Shaping an antibody Fv against a Tdi1 domain protein

The target is a Mesorhizobium protein containing a Tdi1 domain, a type VI secretion system immunity domain. Its site spans helices, strands and loops, mixing exposed aspartates with hydrophobic patches. All structures and binding outcomes here are computed predictions, and none comes from an experiment.

Target sequence: MLQIAMPCEEIDCSGLFDAWVWRIPATHSPLMIGHFGDTVFGAPDGSHWLLSILDGDYQLIARSPADFNLLNKNPQNMDDWFCWNWAAMAFENGIVPKEGQCLGWKIAPALGGRIGIEEIMIYPRRAYLSIQGQLLRQVNQA

Starting Fv: VH: QVQLQQSGAELVRPGTSVKISCKASGYIKYKERVGWVKQRPGHGLEWIGDIKFFWLGTNYNEKFKGKATLTADTSSSTAYMQLSSLTSEDSAVYFCATRGNGEDYWGQGTTLTVSS VL: DIQMTQSSSSFSVSLGDRTTITCKASEDIGYEFAWFQQKPGNAPRLLISGLGGKHTGVPSRFSGSGSGKDYTLSITSLQTEDVATYYCQQHNNFRWTFGGGTKLEIK

Numbering runs sequentially along each chain. Mutated residues and those marked heavy-chain or light-chain belong to the antibody, and the residues they contact belong to the target. Each mutant is compared with the working design, the best so far.

1. Glutamine goes in place of heavy-chain Lys29, which forms a salt bridge with Asp57. Phenylalanine replaces light-chain Tyr31, which rests against Arg63 and Asp67, and asparagine replaces light-chain Gly53, which grazes Arg63. These mutations leave the predicted hold much looser. Gln29 offers Asp57 a hydrogen bond but no charge, and Phe31 keeps only Asp67. Losing the ion pair may contribute, though its effect is not isolated.

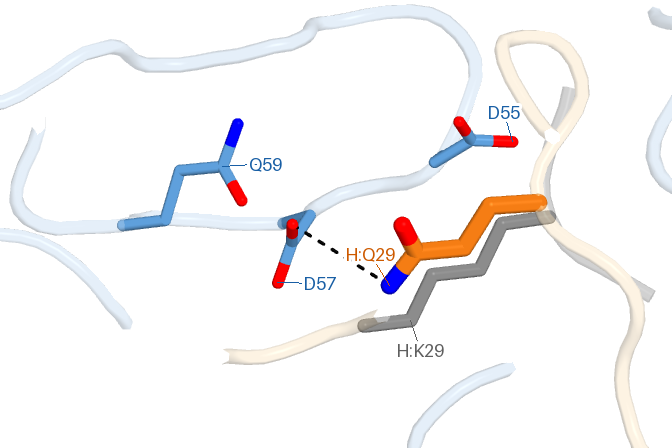
Glutamine in place of heavy-chain Lys29 near target Asp55, Asp57 and Gln59, with the old side chain gray, the new one orange and the target blue. Dashes in these pictures mark polar contacts in a single prediction; the text counts only contacts that most of the models share.

2. Serine goes in place of heavy-chain Tyr27, a hydrogen-bond partner of Asp55. Arginine replaces both heavy-chain Lys29, at Asp57, and light-chain Gly53, near Arg63. The mutant is expected to grip far more loosely. No reliable binding arrangement emerges, so its contacts cannot explain the loss. Arg29 preserves the positive charge, but serine may be too short to reach Asp55, and Arg53 may repel Arg63.

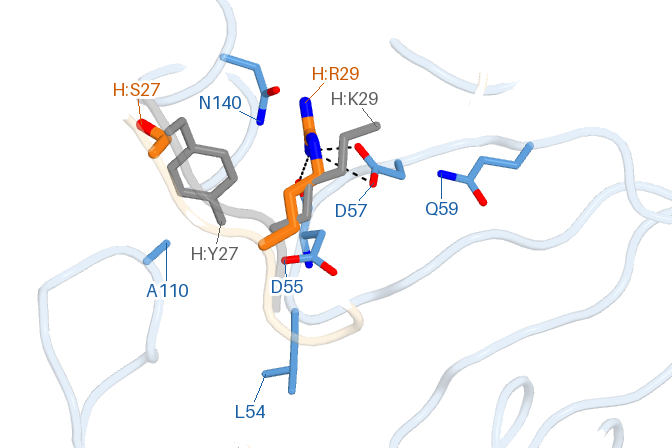
Arginine and serine in place of heavy-chain Lys29 and Tyr27, with target Asp55, Asp57 and Gln59.

3. Phenylalanine goes in place of heavy-chain Tyr30, which lies against Leu54, Pro109 and Ile115, and of heavy-chain Trp55, which meets Cys83, Trp86 and Ile115. Leucine replaces light-chain Phe94, beside Gln76 and Asp80. The predicted verdict is a gain, and all three mutations enter the working design. Phe30 adds packing with Asp55 and Ala110 while leaving Ile115, Phe55 adds Leu54, and Leu94 keeps both neighbors. Heavy-chain Lys52 also pairs with Asp79. The smaller, wholly nonpolar rings may fit the hydrophobic patch better, but the credit is shared.

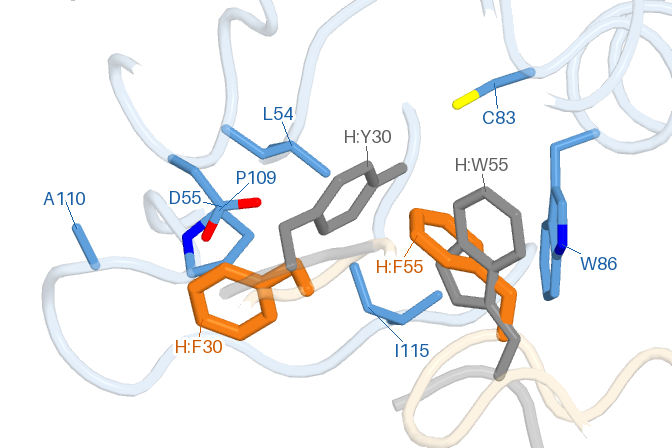
Phenylalanine in place of heavy-chain Tyr30 and Trp55, among target Leu54, Cys83, Trp86, Pro109 and Ile115.

4. In the light chain, asparagine goes in place of Tyr31, which leans on Arg63, and tryptophan in place of Gly53, at the edge of that arginine. Modelled affinity is compromised. Asn31 keeps Arg63 and adds a hydrogen bond to Asp67, Trp53 finds no lasting partner, and light-chain Asn93 loses Asn74. The new bond may not make up for the missing ring, or tryptophan may disturb its loop.

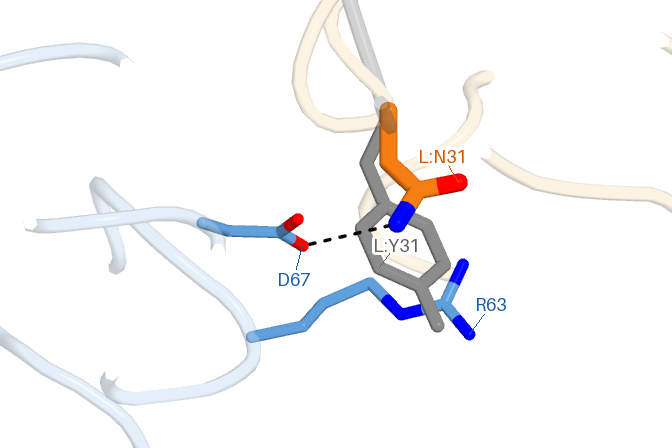
Asparagine in place of light-chain Tyr31, beside target Arg63 and Asp67.

5. Methionine goes in place of heavy-chain Phe54, which brushes Ile115. Lysine replaces light-chain Tyr31, against Arg63, and arginine replaces light-chain Glu32, against Leu71. With these mutations, binding is predicted to weaken sharply. Met54 remains peripheral, Lys31 has no stable contact, and Arg32 only skims Ile61. Heavy-chain Phe55 also loses Leu54. Two new positive charges near Arg63 plausibly unsettle the interface.

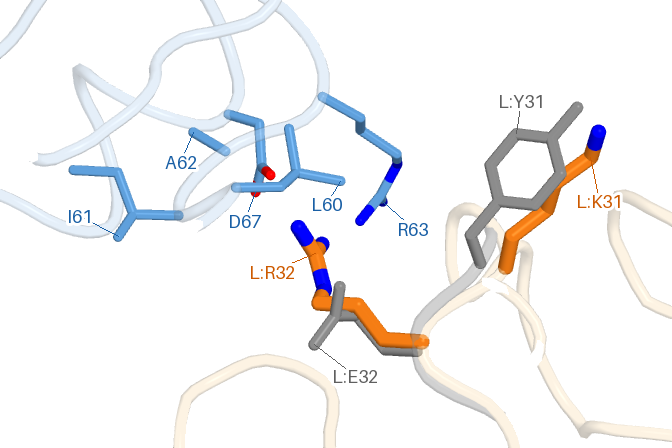
Lysine and arginine in place of light-chain Tyr31 and Glu32 near target Ile61, Arg63 and Asp67, with the old binder overlaid on the new pose.

6. Aspartate goes in place of heavy-chain Phe54, on the fringe of Ile115, and arginine in place of light-chain Gly53, near Arg63. The computed association is far weaker than in the working design. The mutant has no dependable pose from which to read contacts. Either charge could be responsible, since one borders a hydrophobic patch and the other a like charge.

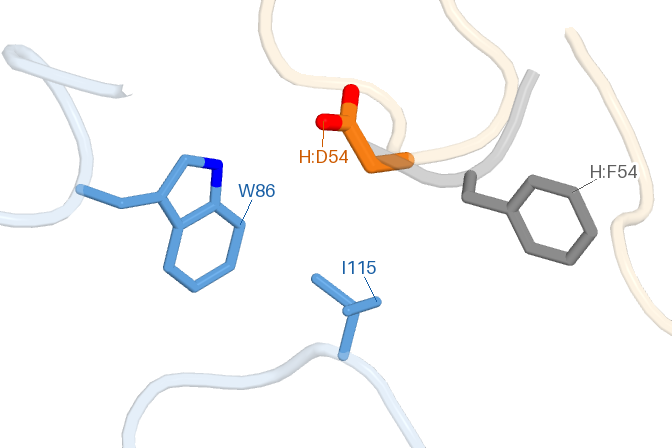
Aspartate in place of heavy-chain Phe54 near target Trp86 and Ile115, with the mutant overlaid on the earlier design's pose.

7. Phenylalanine goes in place of light-chain Leu51, which lies along Leu60, Ile61 and Ala62 and hydrogen-bonds to Arg63 through its backbone. Asparagine replaces nearby light-chain Gly53, which just reaches Arg63. The pair leaves the predicted hold much looser. Phe51 touches only Arg63, Asn53 adds little, and the backbone bonds from both position 51 and light-chain Gly50 disappear. This loop seems to need a close fit, which either larger residue could spoil.

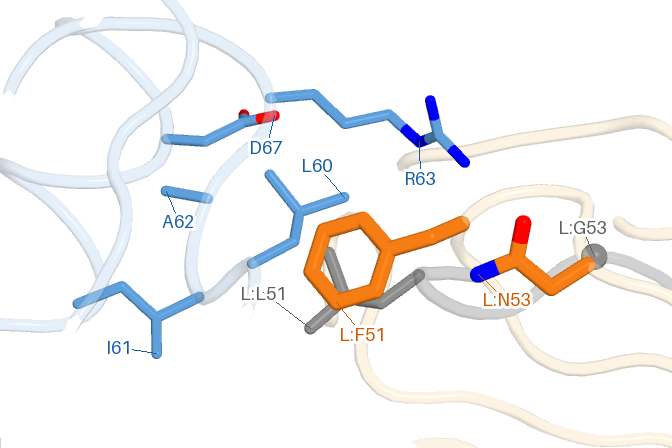
Phenylalanine and asparagine in place of light-chain Leu51 and Gly53, along target Leu60 to Arg63.

8. Tyrosine returns in place of heavy-chain Phe30, which contacts Leu54, Asp55, Pro109 and Ala110. Lysine replaces light-chain Glu32, against Leu71, and alanine replaces light-chain Gly50, whose backbone bonds to Arg63. The mutant is expected to grip more loosely. Tyr30 loses Ala110 but hydrogen-bonds to the Pro109 backbone, while Lys32 and Ala50 retain their partners. However, light-chain Leu51 loses its bond to Arg63, and light-chain Asn93 leaves Asn74. The cost may lie in these indirect shifts.

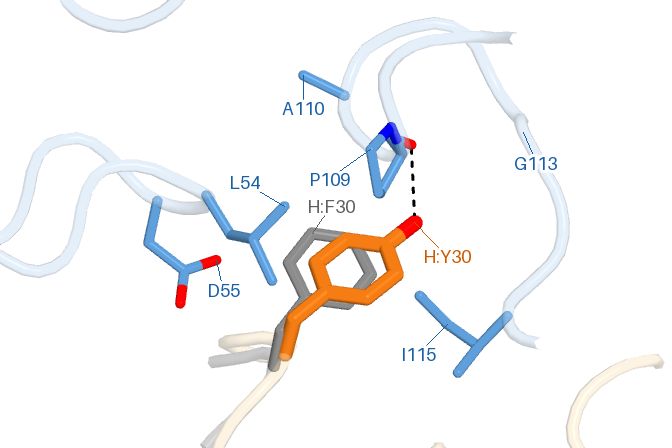
Tyrosine in place of heavy-chain Phe30, with target Leu54, Asp55, Pro109 and Ala110.

9. Glutamate goes in place of heavy-chain Gly57, which has no regular partner, and valine in place of light-chain Asn92, which grazes Leu71. The prediction is a gain, and both mutations join the working design. Glu57 hydrogen-bonds to Trp86, and the Val92 backbone bonds to Asn77. These bonds may outweigh the approach of Glu57 to the like-charged Asp79 and the loss of two links, heavy-chain Lys52 to Asp79 and light-chain Asn93 to Asn74. Neither mutation is tested alone.

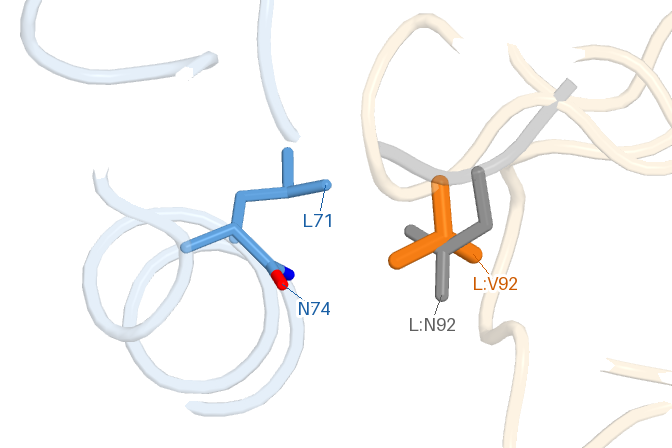
Valine in place of light-chain Asn92, near target Leu71 and Asn74.

10. Arginine goes in place of heavy-chain Phe54, at the margin of Ile115. Serine replaces light-chain Tyr31, against Arg63 and Asp67, and tryptophan replaces light-chain Leu94, against Gln76 and Asp80. Predicted affinity falls. Arg54 stays peripheral, Ser31 trades packing for a hydrogen bond to Asp67, and Trp94 keeps only Gln76. New polar links form elsewhere, but heavy-chain Tyr27 and Lys31 lose their bonds to Asp55 and Ser52. The changes in bulk may shift how the Fv sits.

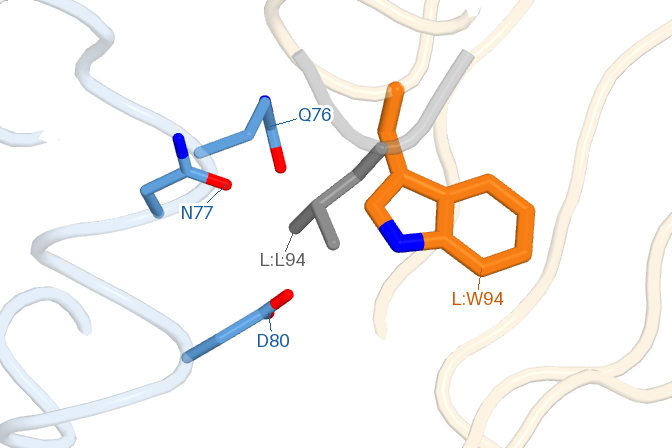
Tryptophan in place of light-chain Leu94, beside target Gln76, Asn77 and Asp80.

11. Valine goes in place of heavy-chain Phe55, which contacts Leu54, Cys83, Trp86 and Ile115, and glutamine in place of heavy-chain Asn59, which skims Gln76. Isoleucine replaces light-chain Leu51, along Leu60 to Arg63. Binding is predicted to weaken greatly. Val55 keeps only Trp86, Ile51 keeps only Ile61, and Gln59 remains marginal. Heavy-chain Glu57 also loses its bond to Trp86. Hydrophobicity alone appears insufficient: valine probably lacks reach, and isoleucine branches closer to the backbone than leucine.

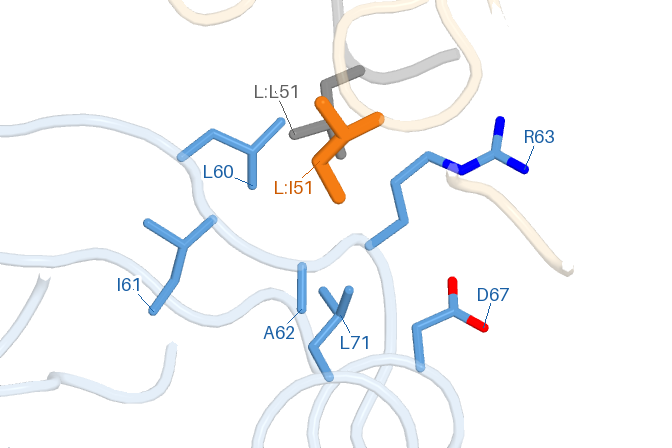
Isoleucine in place of light-chain Leu51, with target Leu60, Ile61, Ala62 and Arg63.

12. Aspartate goes in place of heavy-chain Asn101, which hydrogen-bonds to the Leu60 backbone, and tryptophan in place of light-chain Leu94, beside Gln76 and Asp80. The modelled association is weaker than in the working design. Asp101 bonds to Gln59 instead and lies near Asp57, Trp94 hardly reaches Asp80, and light-chain Val92 loses its bond to Asn77. Repulsion between the aspartates and a poorly seated tryptophan are both plausible causes.

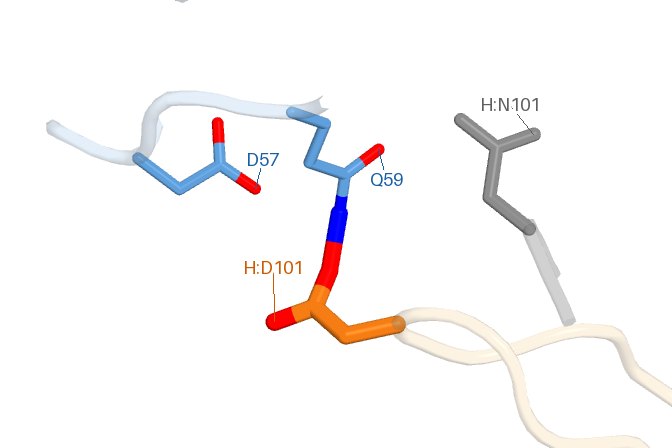
Aspartate in place of heavy-chain Asn101 near target Asp57 and Gln59, with the old binder overlaid on the new pose.

13. Proline goes in place of heavy-chain Lys29, which rests on Asp55 and pairs with Asp57. Serine replaces light-chain Asn93, loosely near Asn74, Gln76 and Asn77, and tryptophan replaces light-chain Leu94, against Gln76 and Asp80. The predicted hold is looser. Ser93 bonds to Asn74 and meets Gln76, but Pro29 forfeits the salt bridge, Trp94 has no consistent contact, and light-chain Val92 loses Asn77. The losses probably outweigh what serine adds.

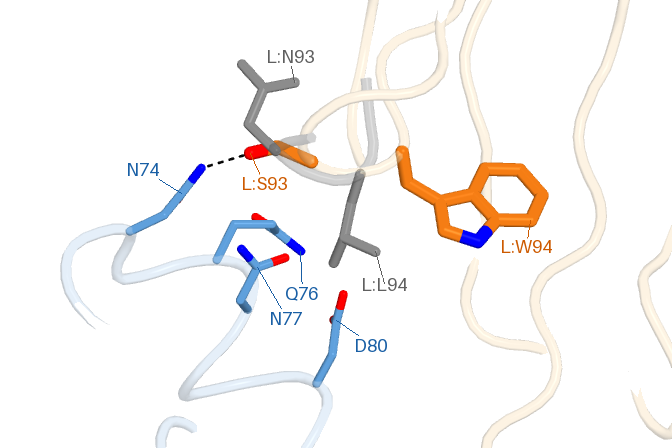
Serine and tryptophan in place of light-chain Asn93 and Leu94, with target Asn74, Gln76, Asn77 and Asp80.

14. Isoleucine goes in place of heavy-chain Phe30, which contacts Leu54, Asp55, Pro109, Ala110 and Ile115. Valine replaces light-chain Glu32, against Leu71 and near the like-charged Asp67, and phenylalanine replaces light-chain His91, which has no settled partner. The mutant is expected to grip about as tightly as the working design, which is retained. Ile30 loses Ala110 and Ile115 but keeps the backbone bond to Asp55. Val32 still meets Leu71, and Phe91 remains unengaged. Relief of repulsion may offset the reduced packing.

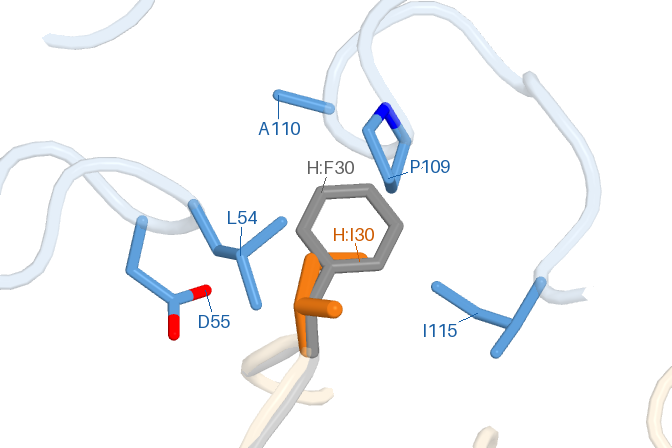
Isoleucine in place of heavy-chain Phe30, among target Leu54, Asp55, Pro109, Ala110 and Ile115.

The best design is mutant 9, carrying heavy-chain Phe30, Phe55 and Glu57 and light-chain Val92 and Leu94. It is predicted to bind far better than the starting Fv, and its modelled interface is confident.

Final sequence: VH: QVQLQQSGAELVRPGTSVKISCKASGYIKFKERVGWVKQRPGHGLEWIGDIKFFFLETNYNEKFKGKATLTADTSSSTAYMQLSSLTSEDSAVYFCATRGNGEDYWGQGTTLTVSS VL: DIQMTQSSSSFSVSLGDRTTITCKASEDIGYEFAWFQQKPGNAPRLLISGLGGKHTGVPSRFSGSGSGKDYTLSITSLQTEDVATYYCQQHVNLRWTFGGGTKLEIK

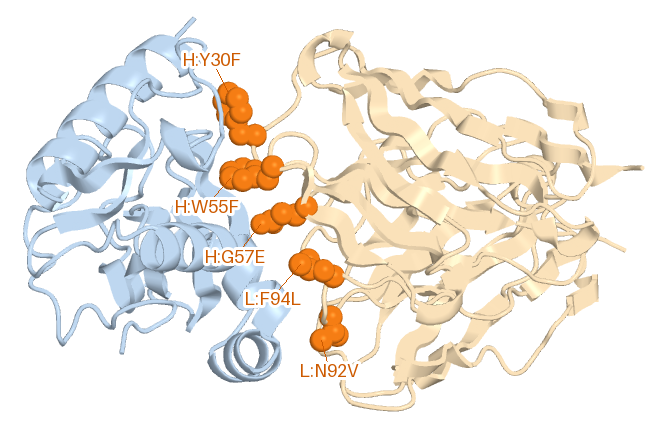
The whole final complex, with the target pale blue, the binder pale orange and side chains that differ from the start as orange spheres.

Because the mutations come in groups, the preferences at single positions are inferences. The predictions favor nonpolar side chains on the target patch formed by Leu54, Cys83, Trp86, Pro109 and Ile115: phenylalanine at heavy-chain 55, and phenylalanine or possibly isoleucine at heavy-chain 30. The target's aspartates are met by polar and positive heavy-chain residues, with Tyr27 at Asp55, Lys29 at Asp57, Lys31 at Asp38, and Arg33 and Lys52 at Asp80. Heavy-chain Glu57 and Asn101 supply hydrogen bonds to Trp86 and the Leu60 backbone.

In the light chain, the predictions favor Gly50, Leu51 and Gly53 for a close approach to target Leu60 through Arg63, and tyrosine at 31 against Arg63 and Asp67. Valine at 92, with its backbone bond to Asn77, and leucine at 94, beside Gln76 and Asp80, complete the interface. The changes to avoid are those found only in mutants predicted to bind less well: replacing light-chain Tyr31, Leu51 or Gly53, putting positive charge at light-chain 32 or tryptophan at light-chain 94, replacing heavy-chain Lys29 or Phe54, shrinking heavy-chain 55 to valine, and adding negative charge at heavy-chain 101.